# Antibody Fv variants against a helical face of hemerythrin

An arginine on a helical face of hemerythrin subunit A, from Sipunculus nudus, was where the two chains of this antibody Fv met their target: both VH and VL touched it in the starting design. Every structure and binding outcome here came from computation, with no experimental measurement behind it.

Target sequence: MPFPVPDPFVWDTSFQVFYFELDEKHRGIFQALFALGNDNNPSNLKLLYRVTANHFAEEEGFMQTANYGGYRSHKVLHEDFLAKLRSFKAPVPDKDVYFAKDWLVQHIKTIDFKYKNLL

Starting design: VH: EVQLVESGGGLVQPGGSLRLSCAASGFTFSDYFMNWVRQAPGKGLEWVGQIENSPNGSTTHYAESVKGRFTISRDDSKNSLYLQMNSLKTEDTAVYYCARSRSYASGFDYWGQGTTVTVSS VL: DIVMTQTPLSLSVTPGQPASISCKSSQSGLAFILSNYLNWVLQKPGQSPQRLIYEASNRASGVPDRFSGSGSGTDFTLKISRVEAEDVGVYYCMQSLLGPTFGQGTKLEIK

Here is the predicted structure of the unmutated complex.
Amino acid sequence: MPFPVPDPFVWDTSFQVFYFELDEKHRGIFQALFALGNDNNPSNLKLLYRVTANHFAEEEGFMQTANYGGYRSHKVLHEDFLAKLRSFKAPVPDKDVYFAKDWLVQHIKTIDFKYKNLL
Amino acid sequence: EVQLVESGGGLVQPGGSLRLSCAASGFTFSDYFMNWVRQAPGKGLEWVGQIENSPNGSTTHYAESVKGRFTISRDDSKNSLYLQMNSLKTEDTAVYYCARSRSYASGFDYWGQGTTVTVSS
Amino acid sequence: DIVMTQTPLSLSVTPGQPASISCKSSQSGLAFILSNYLNWVLQKPGQSPQRLIYEASNRASGVPDRFSGSGSGTDFTLKISRVEAEDVGVYYCMQSLLGPTFGQGTKLEIK
Repeated sequence: MPFPVPDPFVWDTSFQVFYFELDEKHRGIFQALFALGNDNNPSNLKLLYRVTANHFAEEEGFMQTANYGGYRSHKVLHEDFLAKLRSFKAPVPDKDVYFAKDWLVQHIKTIDFKYKNLL
Repeated sequence: EVQLVESGGGLVQPGGSLRLSCAASGFTFSDYFMNWVRQAPGKGLEWVGQIENSPNGSTTHYAESVKGRFTISRDDSKNSLYLQMNSLKTEDTAVYYCARSRSYASGFDYWGQGTTVTVSS
Repeated sequence: DIVMTQTPLSLSVTPGQPASISCKSSQSGLAFILSNYLNWVLQKPGQSPQRLIYEASNRASGVPDRFSGSGSGTDFTLKISRVEAEDVGVYYCMQSLLGPTFGQGTKLEIK
């Protein structure tokens, strides 16, 4: 079973990766997706893209500094998601908003959790 | 050493046009977002617009007050940033700075000395 | 646009005394985002602006450790632990997220 998407879509400690900067930016992406879901406009879509891109850059930087073995495969997942977000146009269909929420949940708990204690 | 040098300022009548340039050196220009920020006499700082770096497709963004009148462009082969200003108004009178930023988060880590634009009849 | 509101707008400080400048955002829904995009900028008399603080609390290169930034949510503070004569100028907070916007500026003077 995949991990559940919270409703309301709010970060909680089950998403912790235990790196302060990364956890803070994860909370920001949750906040941006919550905002887009509640007020579906071009400004909130731009917000989501920018906070997501900034987080991915920082996270990839942590992986490079640590010589994390999963860096290359993790980066591809980030690139694919950013390309998907770039393809969206506001108002973003509900199915695509849900896709983004679900992607974030699964990515944190299955992919990001692999780097715990390794960065 | 990082340097940003603005040029092209001057006196212009309302409704006129002016083109500002910013020459960059001492860093890999194509990797950076570039910004225009202005300061009217005796006033605070006001962001004018931004052009993203090459990897992000050099996408432009503008403050509402200049949208449709100003155009930002860059020529990475010449390490140069440009601001084309059309339909100038007296409220566009300011010192115009170019400033670089590394990311959406880092703010403006280097600023030029500025070039003065005066719009008056 | 995200409005950044600074207080006070003017500050007169005896040398060696602390100073504190507040910056508040109009956007409460960005509480876990804004600190990553909150900057402090100093413009000394007759000079171009210079970055002091980025990401709410990180000092830019060459900035003395008497300067510190803090805050979260929508409320941010710049502190100078012991004001020196060279600290005079206008301090701006700035958010860099959705089209950068500056606070009104705080003019710091020596008493």

Numbering runs sequentially along each chain. The arginine, target Arg50, formed a salt bridge with VH Glu52, lay against VH Tyr104, and hydrogen-bonded to VH His61 and the backbone of VL Leu97. VL supplied most other contacts through CDR-L1 and CDR-L3. Each variant was compared with its parent, the best design up to that point.

## VL Phe32 to Asn

VL Phe32 in CDR-L1 rested against target Arg27 and Gln31, with a backbone hydrogen bond to the latter. Its replacement with Asn was predicted to be harmless, though no improvement, so the parent stayed. Asn only grazed Gln31. Elsewhere, VL Glu55 gained a salt bridge to target Lys25 while VH Glu52 lost its bridge to Arg50, so gains and losses may have balanced.

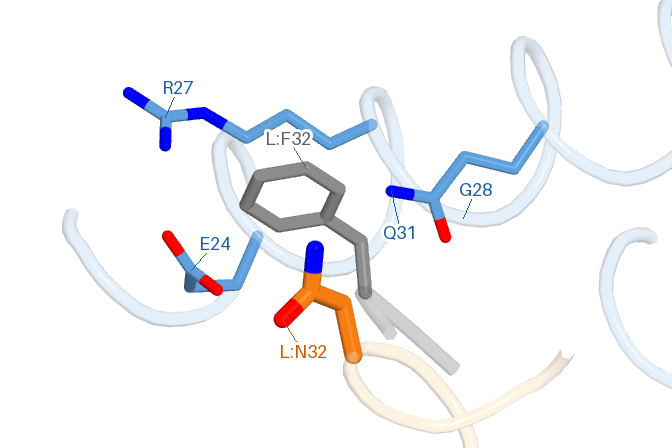
VL Phe32 to Asn, with the old side chain in gray, the new one in orange, and target Glu24, Arg27, Gly28 and Gln31 in blue. Only one of the repeated predictions is pictured each time, with dashes for its possible hydrogen bonds; the text goes by what most predictions agree on, which may be fewer bonds.

## VL Phe32 to Thr

This variant exchanged the same ring, beside target Arg27 and Gln31, for Thr. Predicted affinity was essentially unchanged, and Phe was retained. Thr hydrogen-bonded to Gln31, with much the same shifts elsewhere as for Asn. Apparently this position did not require an aromatic ring.

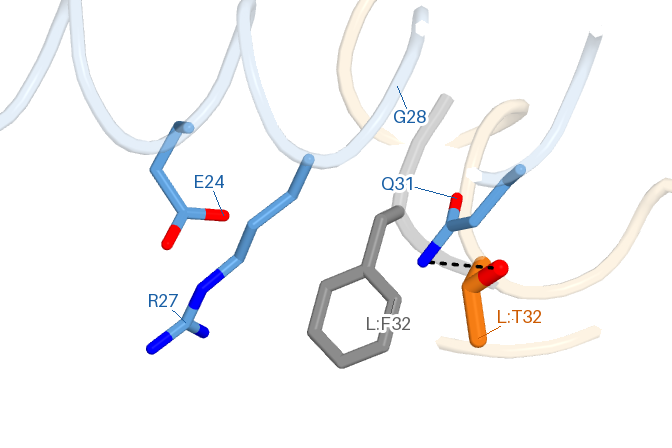
VL Phe32 to Thr beside target Glu24, Arg27, Gly28 and Gln31.

## VL Phe32 to Tyr and VL Leu98 to Ala

Here VL Phe32, against target Arg27 and Gln31, became Tyr, while VL Leu98 in CDR-L3, against target Lys46 and Leu47, became Ala. The variant scored far below the parent and was dropped. No reliable binding geometry emerged, so contacts could not explain the result or divide the blame.

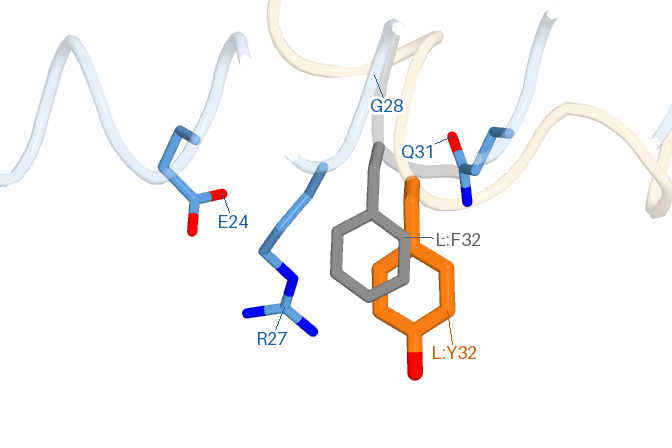
VL Phe32 to Tyr with target Glu24, Arg27, Gly28 and Gln31.

## VL Ile33 to Tyr

VL Ile33 sat in a patch formed by target Gly28, Gln31, Leu47 and Val51. The predicted effect of replacing it with Tyr was strongly negative, and the parent stayed. The complex could not be modelled with confidence. One possibility is that this largely nonpolar patch offered the hydroxyl neither room nor a hydrogen-bond partner.

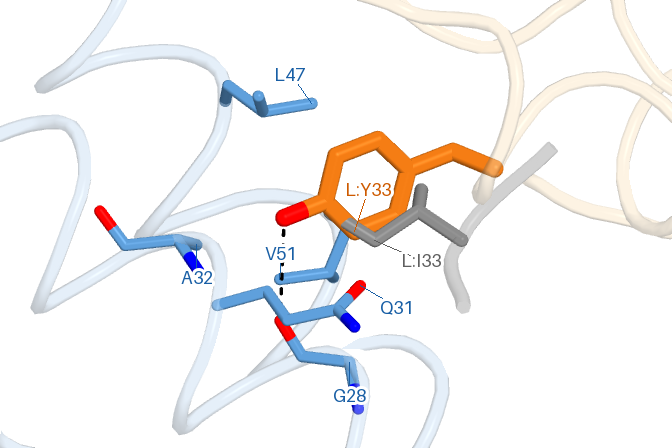
VL Ile33 to Tyr among target Gly28, Gln31, Ala32, Leu47 and Val51.

## VL Ile33 to Phe and VL Asn36 to Ser

VL Ile33, in that same patch, became Phe, and VL Asn36, which leaned on target Lys25, became Ser. Predicted affinity increased, and this variant became the parent.

Phe kept the partners of Ile and added target Ala32, whereas Ser hardly reached Lys25. VH Tyr104 gained contact with target Tyr49 and Ala53, although several polar VH contacts to Arg50 and Arg86 disappeared. A ring without a hydroxyl plausibly filled the patch better, especially over a glycine, where the missing side chain leaves room. Neither replacement was tested alone, however, so the credit belonged to the pair.

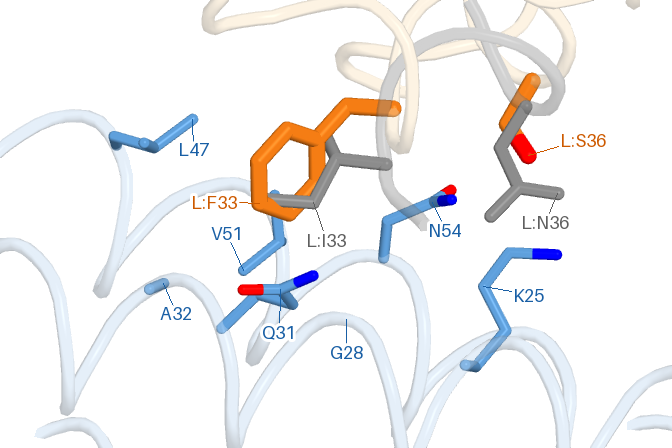
VL Ile33 to Phe and VL Asn36 to Ser with target Lys25, Gly28, Gln31, Ala32, Leu47, Val51 and Asn54.

## VH Ser58 to Tyr and VL Leu98 to Ala

VH Ser58 in CDR-H2, which had no consistent target contact, became Tyr, and VL Leu98, against target Lys46 and Leu47, became Ala. The variant scored about level with the parent and was not carried forward. The Fv adopted a different pose, with Ala just brushing target Ser73 and Tyr finding no steady partner. The tie therefore said little about whether Leu was dispensable in the original pose.

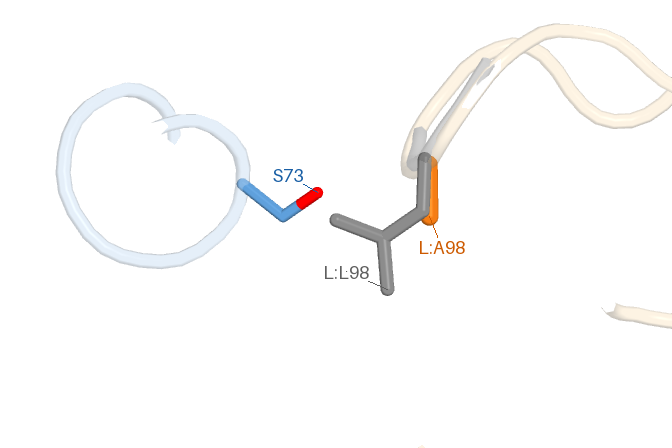
VL Leu98 to Ala near target Ser73, with the old binder laid onto the new pose.

## VL Phe32 to Tyr

VL Phe32, now touching target Arg27, Gly28 and Gln31, was replaced with Tyr on its own. This was expected to reduce affinity, so Phe stayed. Tyr preserved those contacts and added a hydrogen bond to the backbone of target Glu24. However, VH Thr59 lost its hydrogen bond to target Arg86, and packing was lost at target Ala53 and Asn54. Since smaller polar residues had been tolerated here, the extra length may have nudged the Fv out of position.

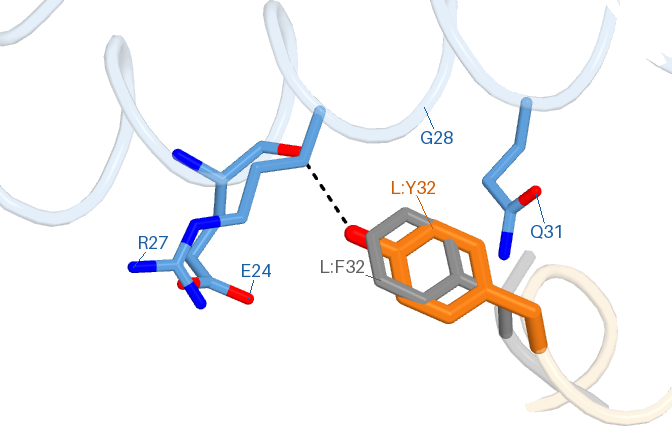
VL Phe32 to Tyr next to target Glu24, Arg27, Gly28 and Gln31.

## VL Gly99 to Asp

VL Gly99 in CDR-L3 made only glancing contact with target Arg50. With Asp in its place, predicted affinity increased greatly, giving a new parent. The carboxylate formed salt bridges with both target Lys46 and Arg50, which lie one helical turn apart. Pairing with both charges probably explained the gain. An unfavorable approach between VL Glu55 and target Glu58 also disappeared.

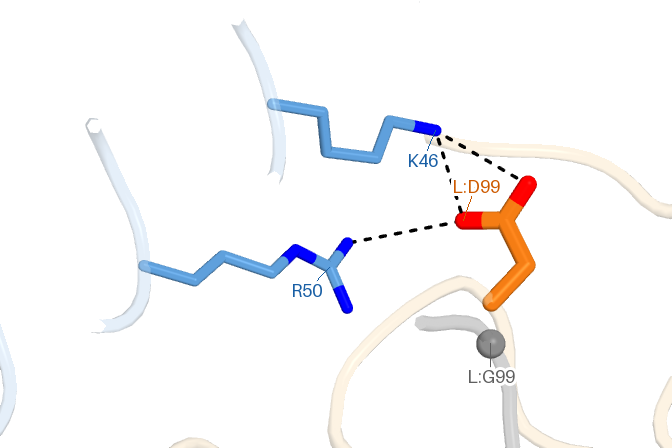
VL Gly99 to Asp with target Lys46 and Arg50.

## VL Tyr37 to Phe

VL Tyr37 in CDR-L1 lay against target Asn54 and hydrogen-bonded to it. Replacement with Phe was predicted to be harmful and was not kept. The ring still touched Asn54, but the hydrogen bond was gone, as was the bridge from VL Asp99 to target Arg50. The hydroxyl therefore seemed to help hold neighboring contacts in place.

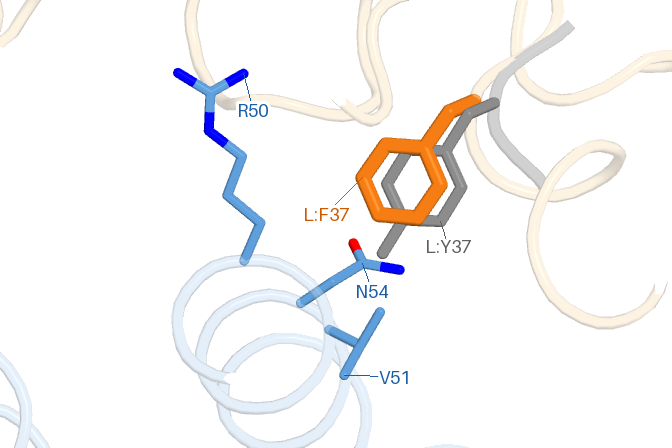
VL Tyr37 to Phe beside target Arg50, Val51 and Asn54.

## VL Leu98 to Met

VL Leu98, which contacted target Lys46 and Leu47 and now had a backbone hydrogen bond to Arg50, became Met. This variant scored above the parent and succeeded it. Met kept the packing against Lys46 and Leu47 and extended it to target Ser43, though without that hydrogen bond. Its longer, unbranched side chain likely followed the helix surface more closely.

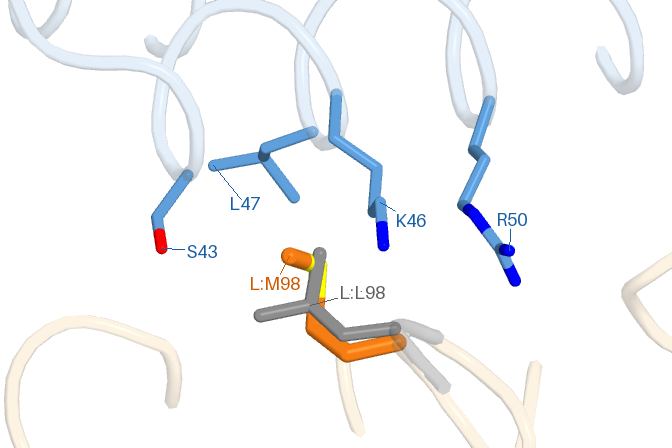
VL Leu98 to Met along target Ser43, Lys46, Leu47 and Arg50.

## VL Met98 to Asp

VL Met98, spanning target Ser43, Lys46 and Leu47, was replaced with Asp. Predicted affinity decreased sharply, and Met stayed. Asp touched Lys46 and formed a salt bridge with it, but gave up Ser43 and Leu47, and VL Leu30 also lost contact with Leu47. The extra charge pair apparently could not repay the lost nonpolar packing, and repulsion from the adjacent VL Asp99 may have added to the cost.

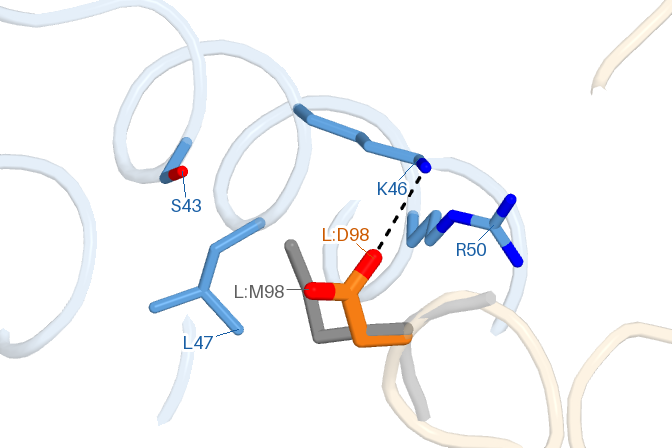
VL Met98 to Asp with target Ser43, Lys46, Leu47 and Arg50.

## VH Ser101 to Gly and VL Met98 to Ala

VH Ser101 in CDR-H3, without a regular target partner, became Gly, while VL Met98, against target Ser43, Lys46 and Leu47, became Ala. The predicted effect was strongly negative, so both were discarded. There was no trustworthy pose to inspect. Lost packing and a more flexible CDR-H3 were both plausible causes, but could not be separated.

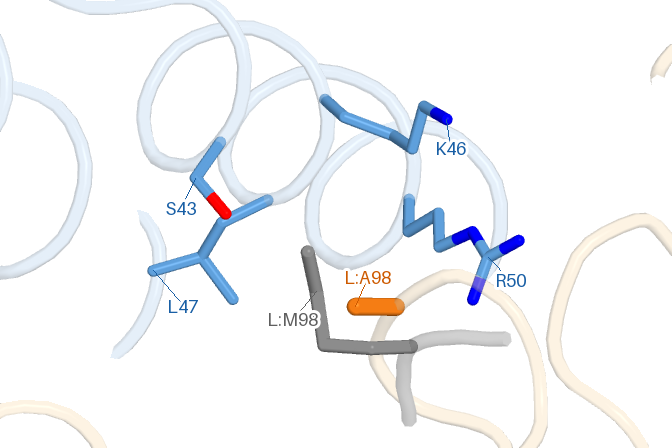
VL Met98 to Ala near target Ser43, Lys46, Leu47 and Arg50.

## VH Tyr104 to Trp and VL Tyr37 to Glu

VH Tyr104 in CDR-H3, lying across target Tyr49, Arg50 and Ala53, became Trp, and VL Tyr37, the partner of target Asn54, became Glu. Together they were expected to reduce affinity severely, and the parent stayed. The modelled placement was too uncertain to interpret. The bulkier indole, the exchange of a ring for a charge, or both could have been responsible.

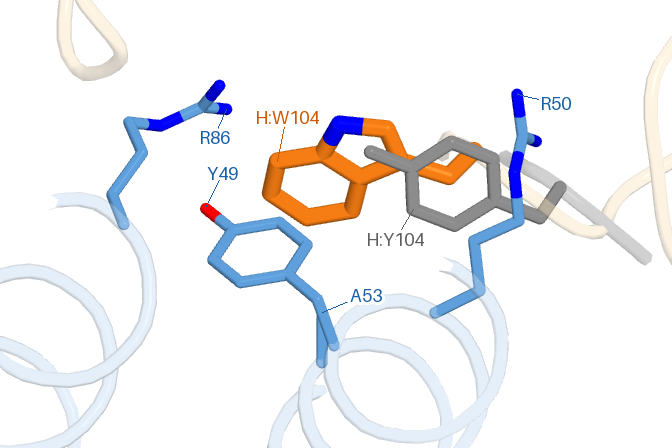
VH Tyr104 to Trp with target Tyr49, Arg50, Ala53 and Arg86.

## VH Arg102 to Lys

VH Arg102 in CDR-H3, which made no persistent target contact, was replaced with Lys. The predicted effect was roughly neutral, and Arg was retained. Lys did not engage the target either, although VH Asn56 gained packing against target Tyr49. Keeping the same charge outside the contact surface presumably disturbed little.

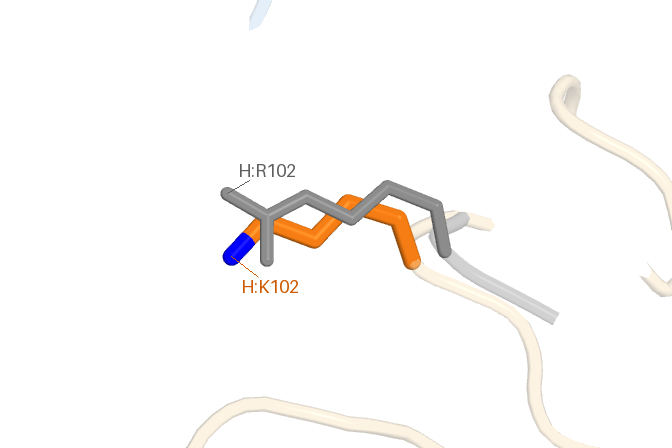
VH Arg102 to Lys, with no target residue close enough to be drawn.

## VL Tyr37 to Asp

VL Tyr37, with its packing and hydrogen bond to target Asn54, became Asp. The variant scored far below the parent and was set aside. Asp scarcely reached Asn54, and VL Met98 lost contact with target Ser43. New polar VH contacts to target Arg86 and Asn54 did not compensate. Asp was probably too short to stand in for either the ring or its hydroxyl.

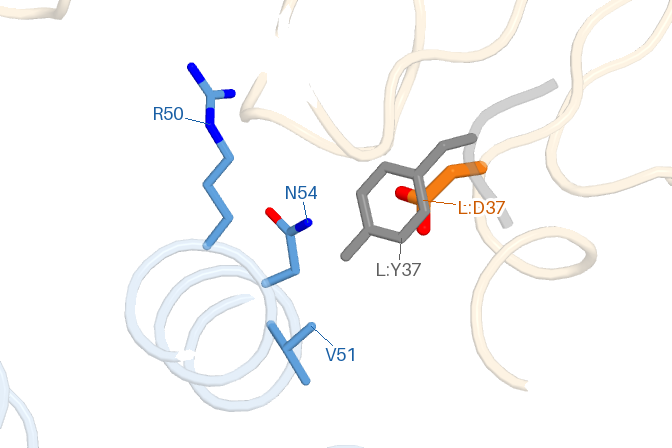
VL Tyr37 to Asp beside target Arg50, Val51 and Asn54.

## The design with VL Phe33, Ser36, Met98 and Asp99

The best design carried four VL replacements: Ile33 to Phe, Asn36 to Ser, Leu98 to Met and Gly99 to Asp. Its predicted affinity was far above that of the starting design, and its interface was modelled with confidence.

Final design: VH: EVQLVESGGGLVQPGGSLRLSCAASGFTFSDYFMNWVRQAPGKGLEWVGQIENSPNGSTTHYAESVKGRFTISRDDSKNSLYLQMNSLKTEDTAVYYCARSRSYASGFDYWGQGTTVTVSS VL: DIVMTQTPLSLSVTPGQPASISCKSSQSGLAFFLSSYLNWVLQKPGQSPQRLIYEASNRASGVPDRFSGSGSGTDFTLKISRVEAEDVGVYYCMQSLMDPTFGQGTKLEIK

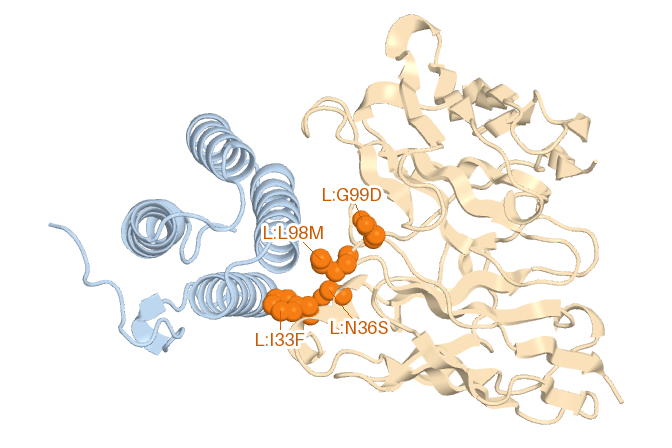
The whole final complex, with the target in pale blue, the binder in pale orange, and side chains that differ from the start as orange spheres.

For this target, the predictions favored an acid placed precisely beside a nonpolar contact surface. That meant Asp at VL 99 to pair with target Lys46 and Arg50, and a long hydrophobic side chain, preferably Met, at VL 98 to cover Ser43, Lys46 and Leu47. They also favored Phe at VL 33 over target Gly28, Leu47 and Val51, at least together with Ser at VL 36, and Tyr at VL 37 to offer Asn54 both a ring and a hydroxyl. VL Leu30, VL Leu97 and VH Tyr104 added packing, though none was varied alone, and VL 32 tolerated small polar residues in the starting design.

The predictions argued against Tyr at VL 32 or 33, Asp at VL 98, and Phe or Asp at VL 37. On this surface, a new hydrogen bond or salt bridge tended to be a poor trade when existing packing was lost with it.